Engineer: The target is a YCII-related domain-containing protein from Pseudomonadota: MFIVNLKYTLGLDLSSVEKFITEHRKFLDTCYDKGYFILSGPIHPRIGGIILANIEKLSQLKDILREDPFYINNIAEYEITNFTPTKWHKNLNIFFQKHE

The starting binder is a nanobody, numbered sequentially along its chain: QVQLQESGGGLVQAGDSLRLSCAASGRTVRIQLMGWFRQAPGKEREFVAGISRNDLSTHYADFVKGRFTISRDNVKNTVYLQMNSLKPEDTAVYYCAADNFPHSEWDVDALDYWGQGTQVTVSS

Co-folded model of the target and the binder:
């Protein structure tokens, strides 16, 4: 499972981000519909965002992120951290509870 | 969209030094990770050293033990491997690899772009 730290490219103003935000949100909607992402949101102050990805393989996550309009248009860079969740709220069992 | 070209391989004696270079071309603005792997005959390709673009942090395989140093020129999109105190067991084809995403998974499946390799031969 991965945390993605999405950061706006240094030297961009927020007007460049706003140009592609609608397309970016549509990309996120598609990823939620496919079950790829659990949650996402902006960082405060607004320098980027965080994505919690329900993806097992790094190669699959990279293929998904390459379709993000922010990636395509050089709006953001993505730092990827692999982690294993060991505790979660019971209402999130559908995402984290193993099916064995 | 990214091409990697290694150079600097050759035949040396045990205890010698050798410097490998890898130049990236094509869509290089997105390259975040660059590194070196090696493959001896009959063995699997294994990680040697890696370097990130933004903070220049370095990672080394345990067998390196301070003998090799990785460095990077972001202007030239070139990565270097300084190999000192070479041993016969360092004989391998050395491959340059790169990836567009910063991460910490230095294995063959985690890096998307690969060079053709350069032969390093260390005679006893």
């Amino acid at each position: 499972m991965f945390i993605v730290n999405l950061k706006y490219t240094l030297g961009l103003d927020l007007s460049s981000v706003e140009k592609f935000i609608t397309e970016h949100r549509k990309f996120l909607d598609t990823c939620y519909d496919k079950g790829y992402f659990i949650l996402s949101g902006p960082i405060h102050p607004r320098i980027g965002g965080i994505i919690l990805a329900n993806i097992e393989k790094l190669s699959q996550l990279k293929d998904i992120l390459r379709e993000d309009p922010f990636y395509i248009n050089n709006i953001a860079e993505y730092e990827i951290t692999n982690f294993t969740p060991t505790k979660w709220h019971k209402n999130l069992n559908i995402f984290f509870q193993k099916h064995e | 969209q990214v091409q990697l070209q290694e150079s600097g391989g050759g035949l040396v004696q045990a205890g010698d030094s050798l410097r490998l270079s890898c130049a990236a071309s094509g869509r290089t603005v997105r390259i975040q990770l660059m590194g070196w792997f090696r493959q001896a005959p009959g063995k699997e390709r294994e990680f040697v050293a890696g370097i990130s673009r933004n903070d220049l942090s370095t990672h080394y395989a345990d067998f390196v033990k301070g003998r090799f140093t990785i460095s990077r020129d972001n202007v030239k999109n070139t990565v270097y491997l300084q190999m000192n105190s070479l041993k016969p067991e360092d004989t391998a084809v050395y491959y340059c690899a790169a990836d567009n995403f910063p991460h910490s998974e230095w294995d063959v499946d985690a890096l998307d772009y690969w060079g053709q390799g350069t032969q390093v031969t260390v005679s006893s």

Where do they meet?

Analyst: The structures and binding effects described here are all computed, not measured. The target offers helical residues, including Leu58, Lys62, Leu65, Arg66 and Tyr71, beside a strand running through Glu77 to Asn82. The binder's CDR3 covers most of this site. Its Phe101 nestles among the target's Lys62, Leu65, Arg66, Tyr71, Tyr78 and Ile80, while its Asp99 forms a salt bridge with Lys62 and its Asp112 with both Lys62 and Arg66. From CDR1, Arg30 reaches the target's Tyr71 and Asn74. This design is our initial baseline.

Engineer: What happens with the binder swaps R30F and F101L?

Analyst: That candidate is expected to be a much weaker binder, and it cannot be placed reliably on the target. Phenylalanine cannot make Arg30's hydrogen bonds to Asn74 and the Tyr71 backbone, and leucine offers less surface than the Phe101 ring. Either loss could matter.

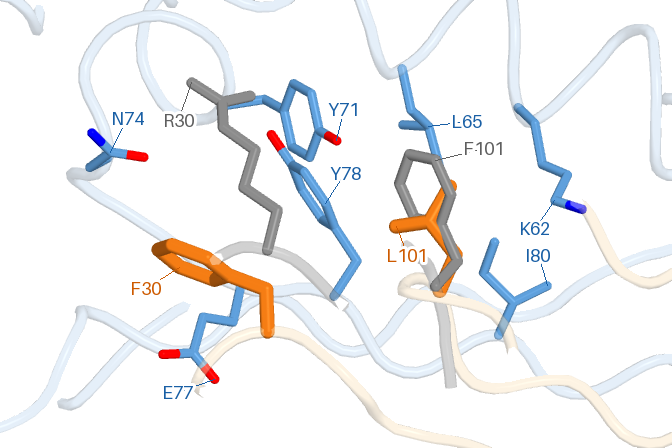
F101L and R30F near the target's Lys62, Tyr71, Asn74 and Tyr78, with old side chains gray, new ones orange and target residues blue. Here and below, any dashes link polar atoms that lie close in one sampled model; the text follows the consensus of the predictions, so the two can differ.

Engineer: How about R30K with D112G?

Analyst: A much weaker binder is expected, again with no dependable bound structure. Lysine keeps the charge but lacks arginine's flat, branched hydrogen-bonding group. Glycine removes the acid that pairs with the target's Lys62 and Arg66.

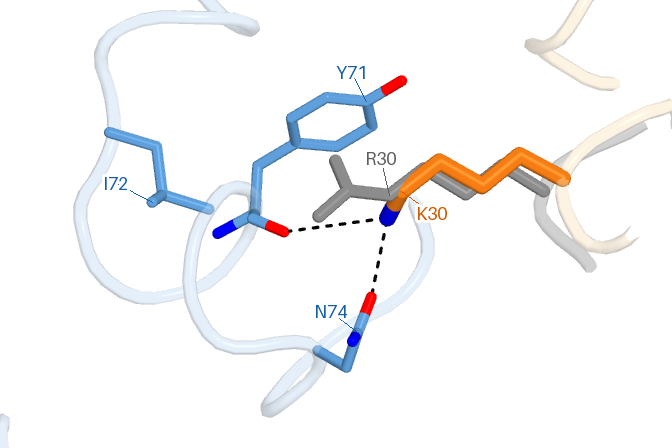
R30K beside the target's Tyr71, Ile72 and Asn74.

Engineer: And D99I, F101I, P102L and E105I together?

Analyst: This too is expected to bind far more weakly, and its placement is uncertain. It gives up the central ring, Asp99's salt bridge and Glu105's hydrogen bond to the target's Asn82. Aliphatic side chains probably cannot cover all those roles.

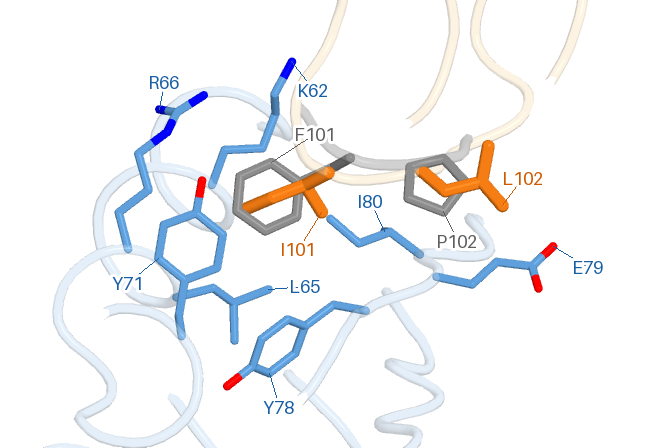
F101I and P102L among the target's Lys62, Tyr71, Tyr78, Glu79 and Ile80.

Engineer: What do P102Y and H103L do?

Analyst: They give what is expected to be a stronger binder, which becomes the baseline. Pro102 already pairs with the backbone of the target's Ile80, and Tyr102 adds a backbone hydrogen bond to Tyr78, plausibly because it has the amide hydrogen that proline lacks. Leu103 keeps histidine's contacts with Leu58 and Ile80 and also reaches Lys62. Elsewhere, the binder's Ser104 joins the backbone pairing and its Gln32 meets the target's Glu77, though Glu105 leaves Leu58. Neither swap can take sole credit.

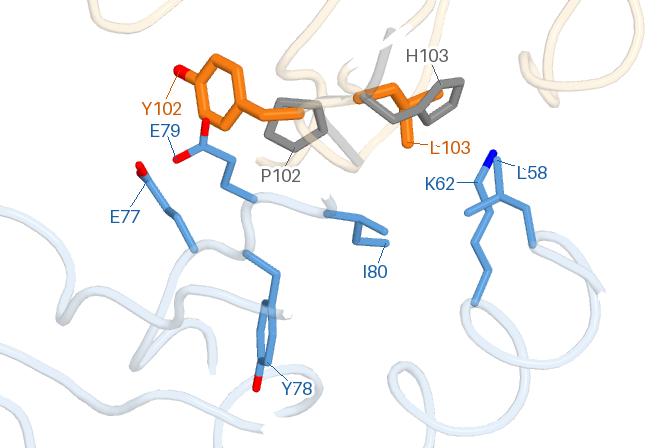
P102Y and H103L with the target's Leu58, Lys62, Tyr78, Glu79 and Ile80.

Engineer: From there, what about D99Q and Y102M?

Analyst: The expectation is a weaker binder. Met102 preserves tyrosine's backbone bonds and its contact with the target's Glu79, but neutral Gln99 only grazes Lys62. The missing salt bridge is a plausible cause, although the binder's Leu103 and Ser104 also lose contacts.

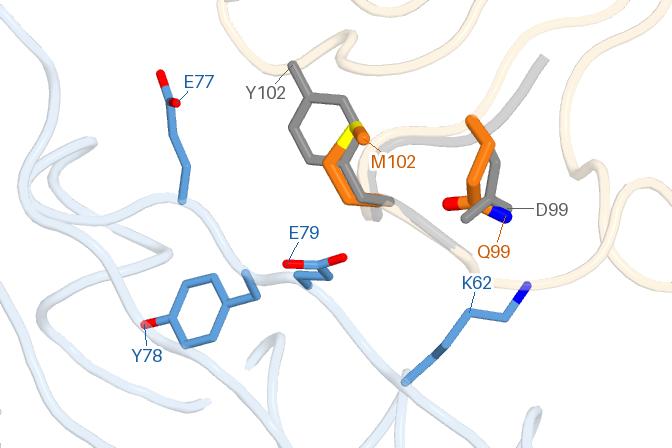
Y102M and D99Q near the target's Lys62, Tyr78 and Glu79.

Engineer: Suppose D99Q comes with R30Y.

Analyst: That pair is expected to make a much weaker binder. Tyr30 still lies against the target's Tyr71 and bonds to the Ile72 backbone, but lacks arginine's hydrogen bonds to Asn74 and the Tyr71 backbone. Gln99 again forfeits the salt bridge, and the binder's Ser104 slips from the strand. A ring at position 30 seems to replace only part of what arginine does.

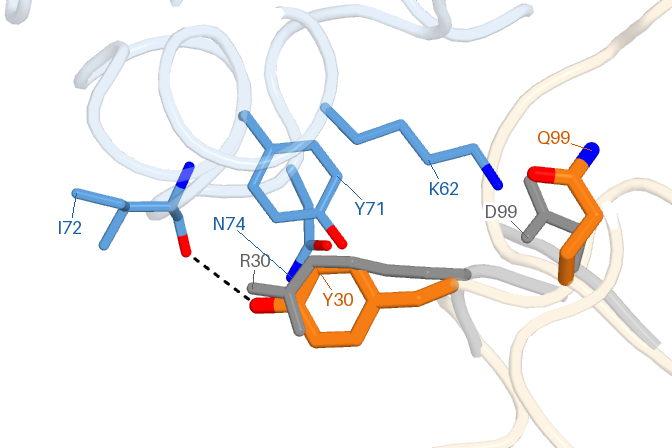
R30Y and D99Q with the target's Lys62, Tyr71, Ile72 and Asn74.

Engineer: How do D99Q, L103M, S104A and D112T fare?

Analyst: Expect a weaker binder than the baseline. Gln99 and Thr112 hydrogen-bond to the target's Lys62, and Thr112 to Arg66 too, but neutral groups probably hold these positive residues less well than acids do. Met103 also loses touch with Lys62, and Ala104 makes no lasting contact.

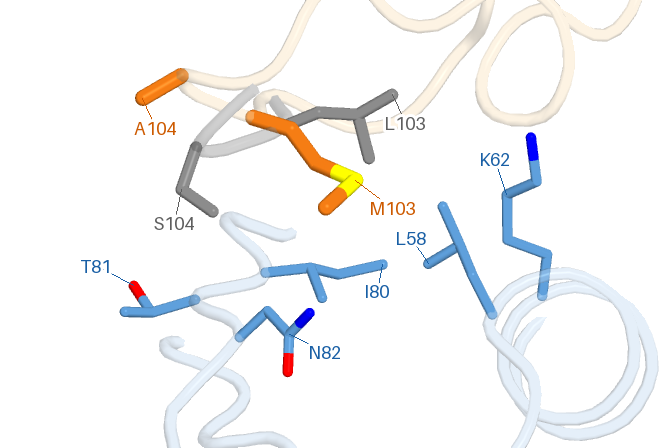
L103M and S104A near the target's Leu58, Lys62, Ile80, Thr81 and Asn82.

Engineer: Now take L103I, S104R, E105P and D112T.

Analyst: The candidate is expected to be a far weaker binder. Arg104 gains a salt bridge with the target's Glu79, but Thr112 trades its bridges to Lys62 and Arg66 for a hydrogen bond to Lys62. Ile103 retains only Leu58, and the binder's Asn100 lets go of Tyr71. Pro105, like glutamate here, merely brushes Asn82. The new charge pair apparently cannot offset the losses.

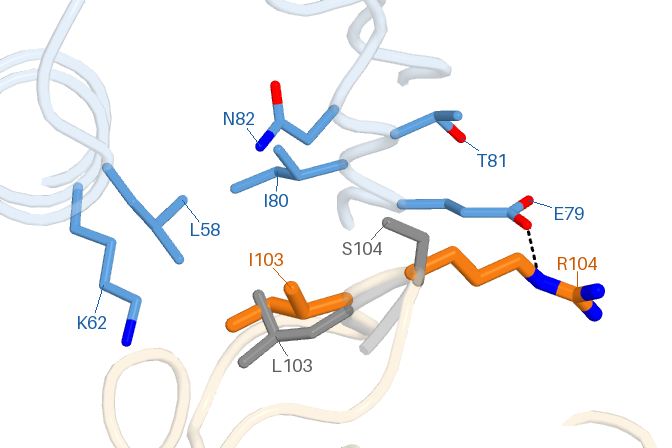
S104R and L103I with the target's Leu58, Glu79, Ile80 and Asn82.

Engineer: What of V29P, Y102A, S104L and D112Y?

Analyst: Much weaker binding is expected. Tyr112 hardly reaches the target's Arg66 and forms no salt bridge, while Leu104 touches Thr81 without serine's hydrogen bonds. Pro29 drops a faint contact with Asn74. Even small Ala102 keeps the bonds to Tyr78 and Ile80, which suggests the trouble lies elsewhere.

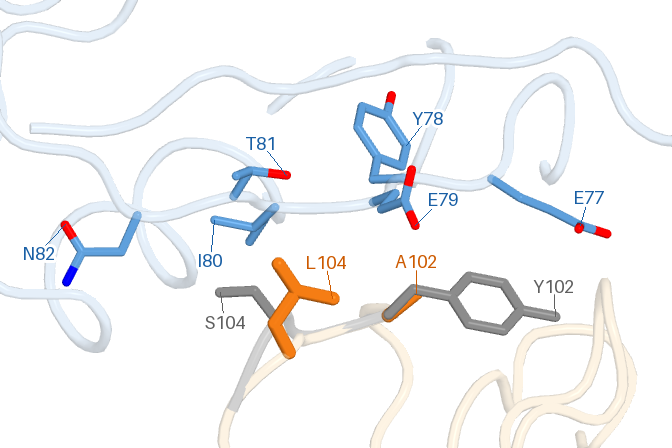
Y102A and S104L along the target's strand from Glu77 to Asn82.

Engineer: And D99S, F101W, L103F and A110H?

Analyst: This is expected to be about as strong a binder as the baseline, which stays in place. Trp101 meets the same target residues as phenylalanine, Phe103 holds Leu58 and Ile80, and His110 keeps alanine's backbone hydrogen bond to Lys62. Ser99 loses the salt bridge, and Ser104 leaves the strand. The larger rings may compensate, but Asp99 is evidently not indispensable in the predictions.

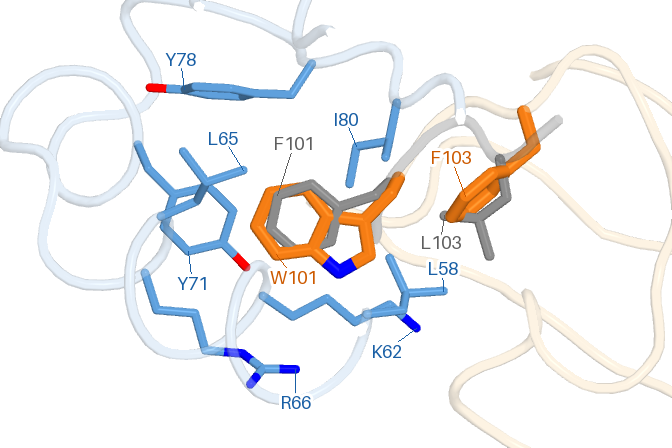
F101W and L103F among the target's Leu58, Lys62, Leu65, Tyr71 and Ile80.

Engineer: What if D99S is paired with F101H?

Analyst: Then it is expected to be a much weaker binder, with no trustworthy position on the target. Since Ser99 is tolerated in the previous candidate, suspicion falls on His101. Its smaller, more polar ring may suit the pocket around the target's Leu65 and Ile80 poorly, though the candidates differ elsewhere too.

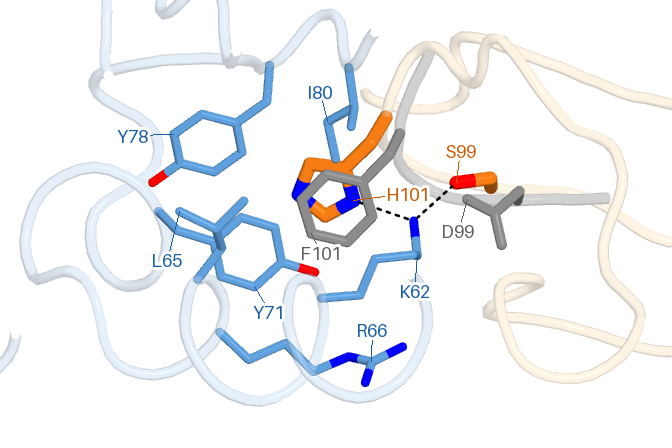
F101H and D99S near the target's Lys62, Leu65, Tyr71, Tyr78 and Ile80.

Engineer: How do N100F and Y102N compare?

Analyst: A stronger binder is expected, and both swaps enter the baseline. The contacts do not explain the gain. Phe100 exchanges a hydrogen bond to the target's Tyr71 for a glancing touch, and Asn102 makes the same contacts as tyrosine.

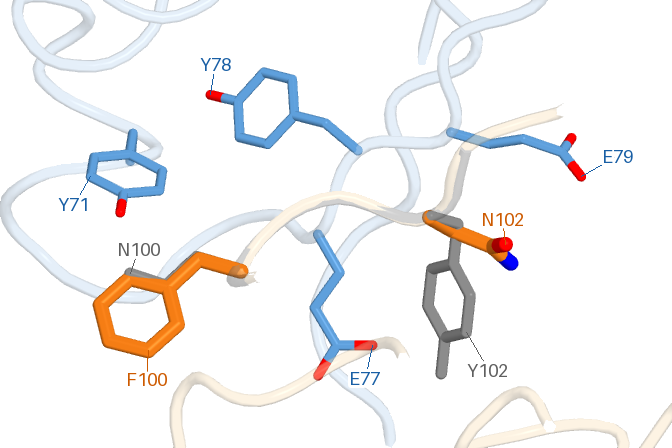
Y102N and N100F beside the target's Tyr71, Tyr78 and Glu79.

Engineer: On that baseline, what about F100L, E105D, L111A and D112N?

Analyst: Together they are expected to yield a far weaker binder. Asn112 resembles aspartate in shape but only skims the target's Lys62 and Arg66, suggesting that charge matters here. The shorter Asp105 loses glutamate's hydrogen bond to Asn82. Leu100 stays marginal, and Ala111 gives up a slight contact with Lys62.

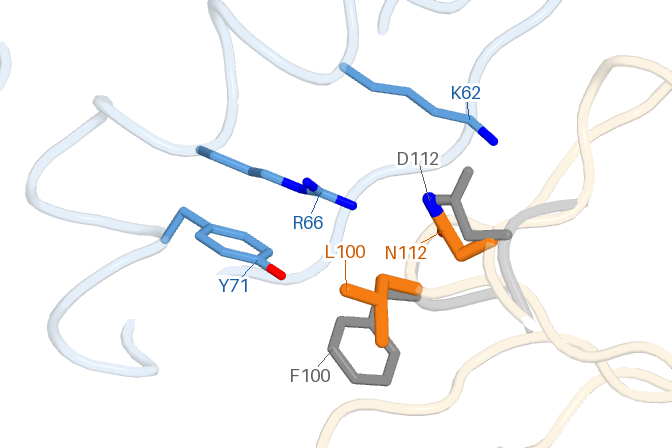
D112N and F100L near the target's Lys62, Arg66 and Tyr71.

Engineer: What comes of N54D and S104A?

Analyst: That is expected to be a weaker binder. In CDR2, Asn54 hydrogen-bonds to the target's Glu77, whereas Asp54 sets a negative charge beside it. Repulsion is a likely cost, even though the binder's Gln32 and Arg53 gain polar contacts with Glu77. Ala104 stays on Ile80 and Thr81 but loses serine's bond to the Asn82 backbone.

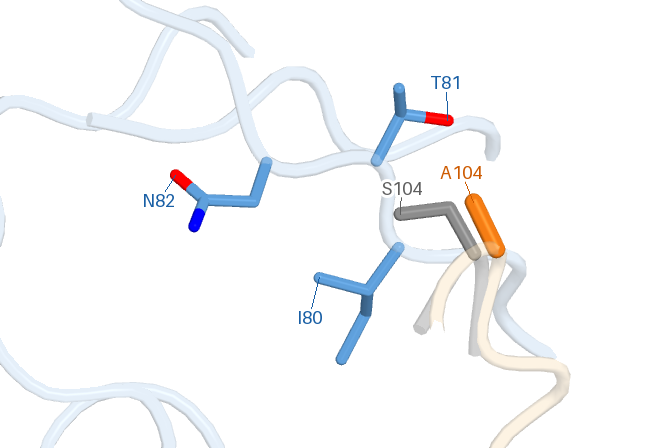
S104A beside the target's Ile80, Thr81 and Asn82.

Engineer: And F100L, N102S, L103H and E105I?

Analyst: Expected binding is essentially unchanged, so the baseline stands. Leu100 grazes the target's Tyr71 as phenylalanine does, and Ser102 maintains the backbone pairing. His103 keeps Leu58 and Ile80 but not Lys62, while Ile105 trades Asn82 for a hydrophobic contact with Leu58. The binder's Asn54 also loses its bond to Glu77. These positions appear fairly forgiving.

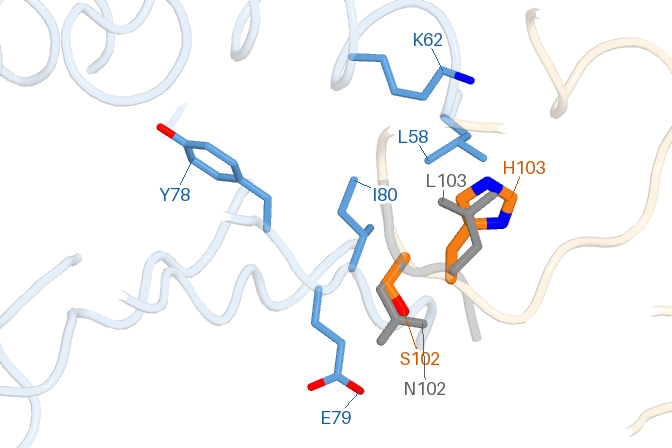
N102S and L103H with the target's Leu58, Lys62, Tyr78, Glu79 and Ile80.

Engineer: What happens with V29S, S57T, L103H and S104A?

Analyst: This candidate is expected to be a stronger binder and becomes the baseline. Positions 29 and 57 have no lasting target contact before or after. His103 retains only the target's Leu58, and Ala104 just brushes Ile80. However, the binder's Arg53 gains a salt bridge with Glu77, Glu105 settles against Leu58, and Arg30 leans on Asn74 while releasing Ile72. These indirect shifts may help, but no single swap can be credited.

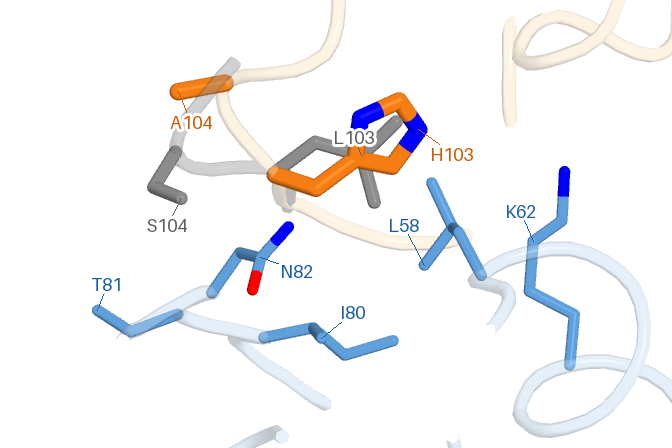
L103H and S104A near the target's Leu58, Lys62, Ile80, Thr81 and Asn82.

Engineer: Which design is best overall?

Analyst: That last candidate, which has a confidently modelled interface and is expected to be a much stronger binder than the start. It carries V29S, S57T, N100F, P102N and S104A, with position 103 back to histidine: QVQLQESGGGLVQAGDSLRLSCAASGRTSRIQLMGWFRQAPGKEREFVAGISRNDLTTHYADFVKGRFTISRDNVKNTVYLQMNSLKPEDTAVYYCAADFFNHAEWDVDALDYWGQGTQVTVSS

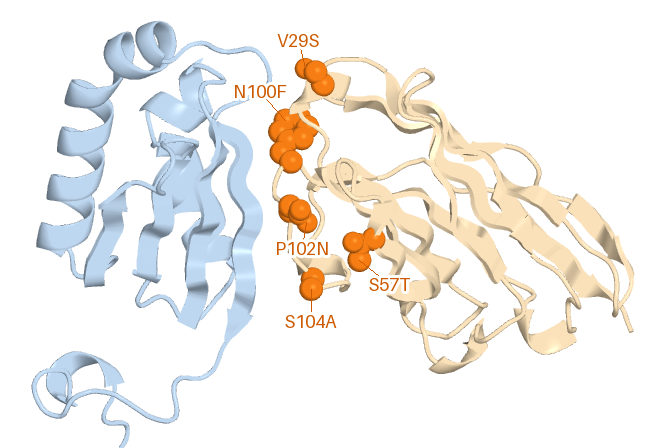
The final complex, with the target pale blue, the binder pale orange and side chains that differ from the start as orange spheres.

Engineer: So what does this target want from a binder?

Analyst: The predictions favor a large hydrophobic ring at binder position 101, phenylalanine or possibly tryptophan, between the target's helical residues and its strand. They favor arginine at 30 for Tyr71 and Asn74, and aspartate at 112 for Lys62 and Arg66, with Asp99 in a more dispensable supporting role. Position 102 accepts varied side chains and seems best served by a backbone free to pair with both Tyr78 and Ile80. Positions 103 and 105 contact Leu58 and allow some choice, while Arg53 and Asn54 complement the target's Glu77.

Since the swaps come in groups, each preference is an inference. On that footing, the predictions argue against proline at 102, aliphatic or small polar residues at 101, replacing Arg30, neutralizing Asp112, and placing an acid at 54 beside Glu77.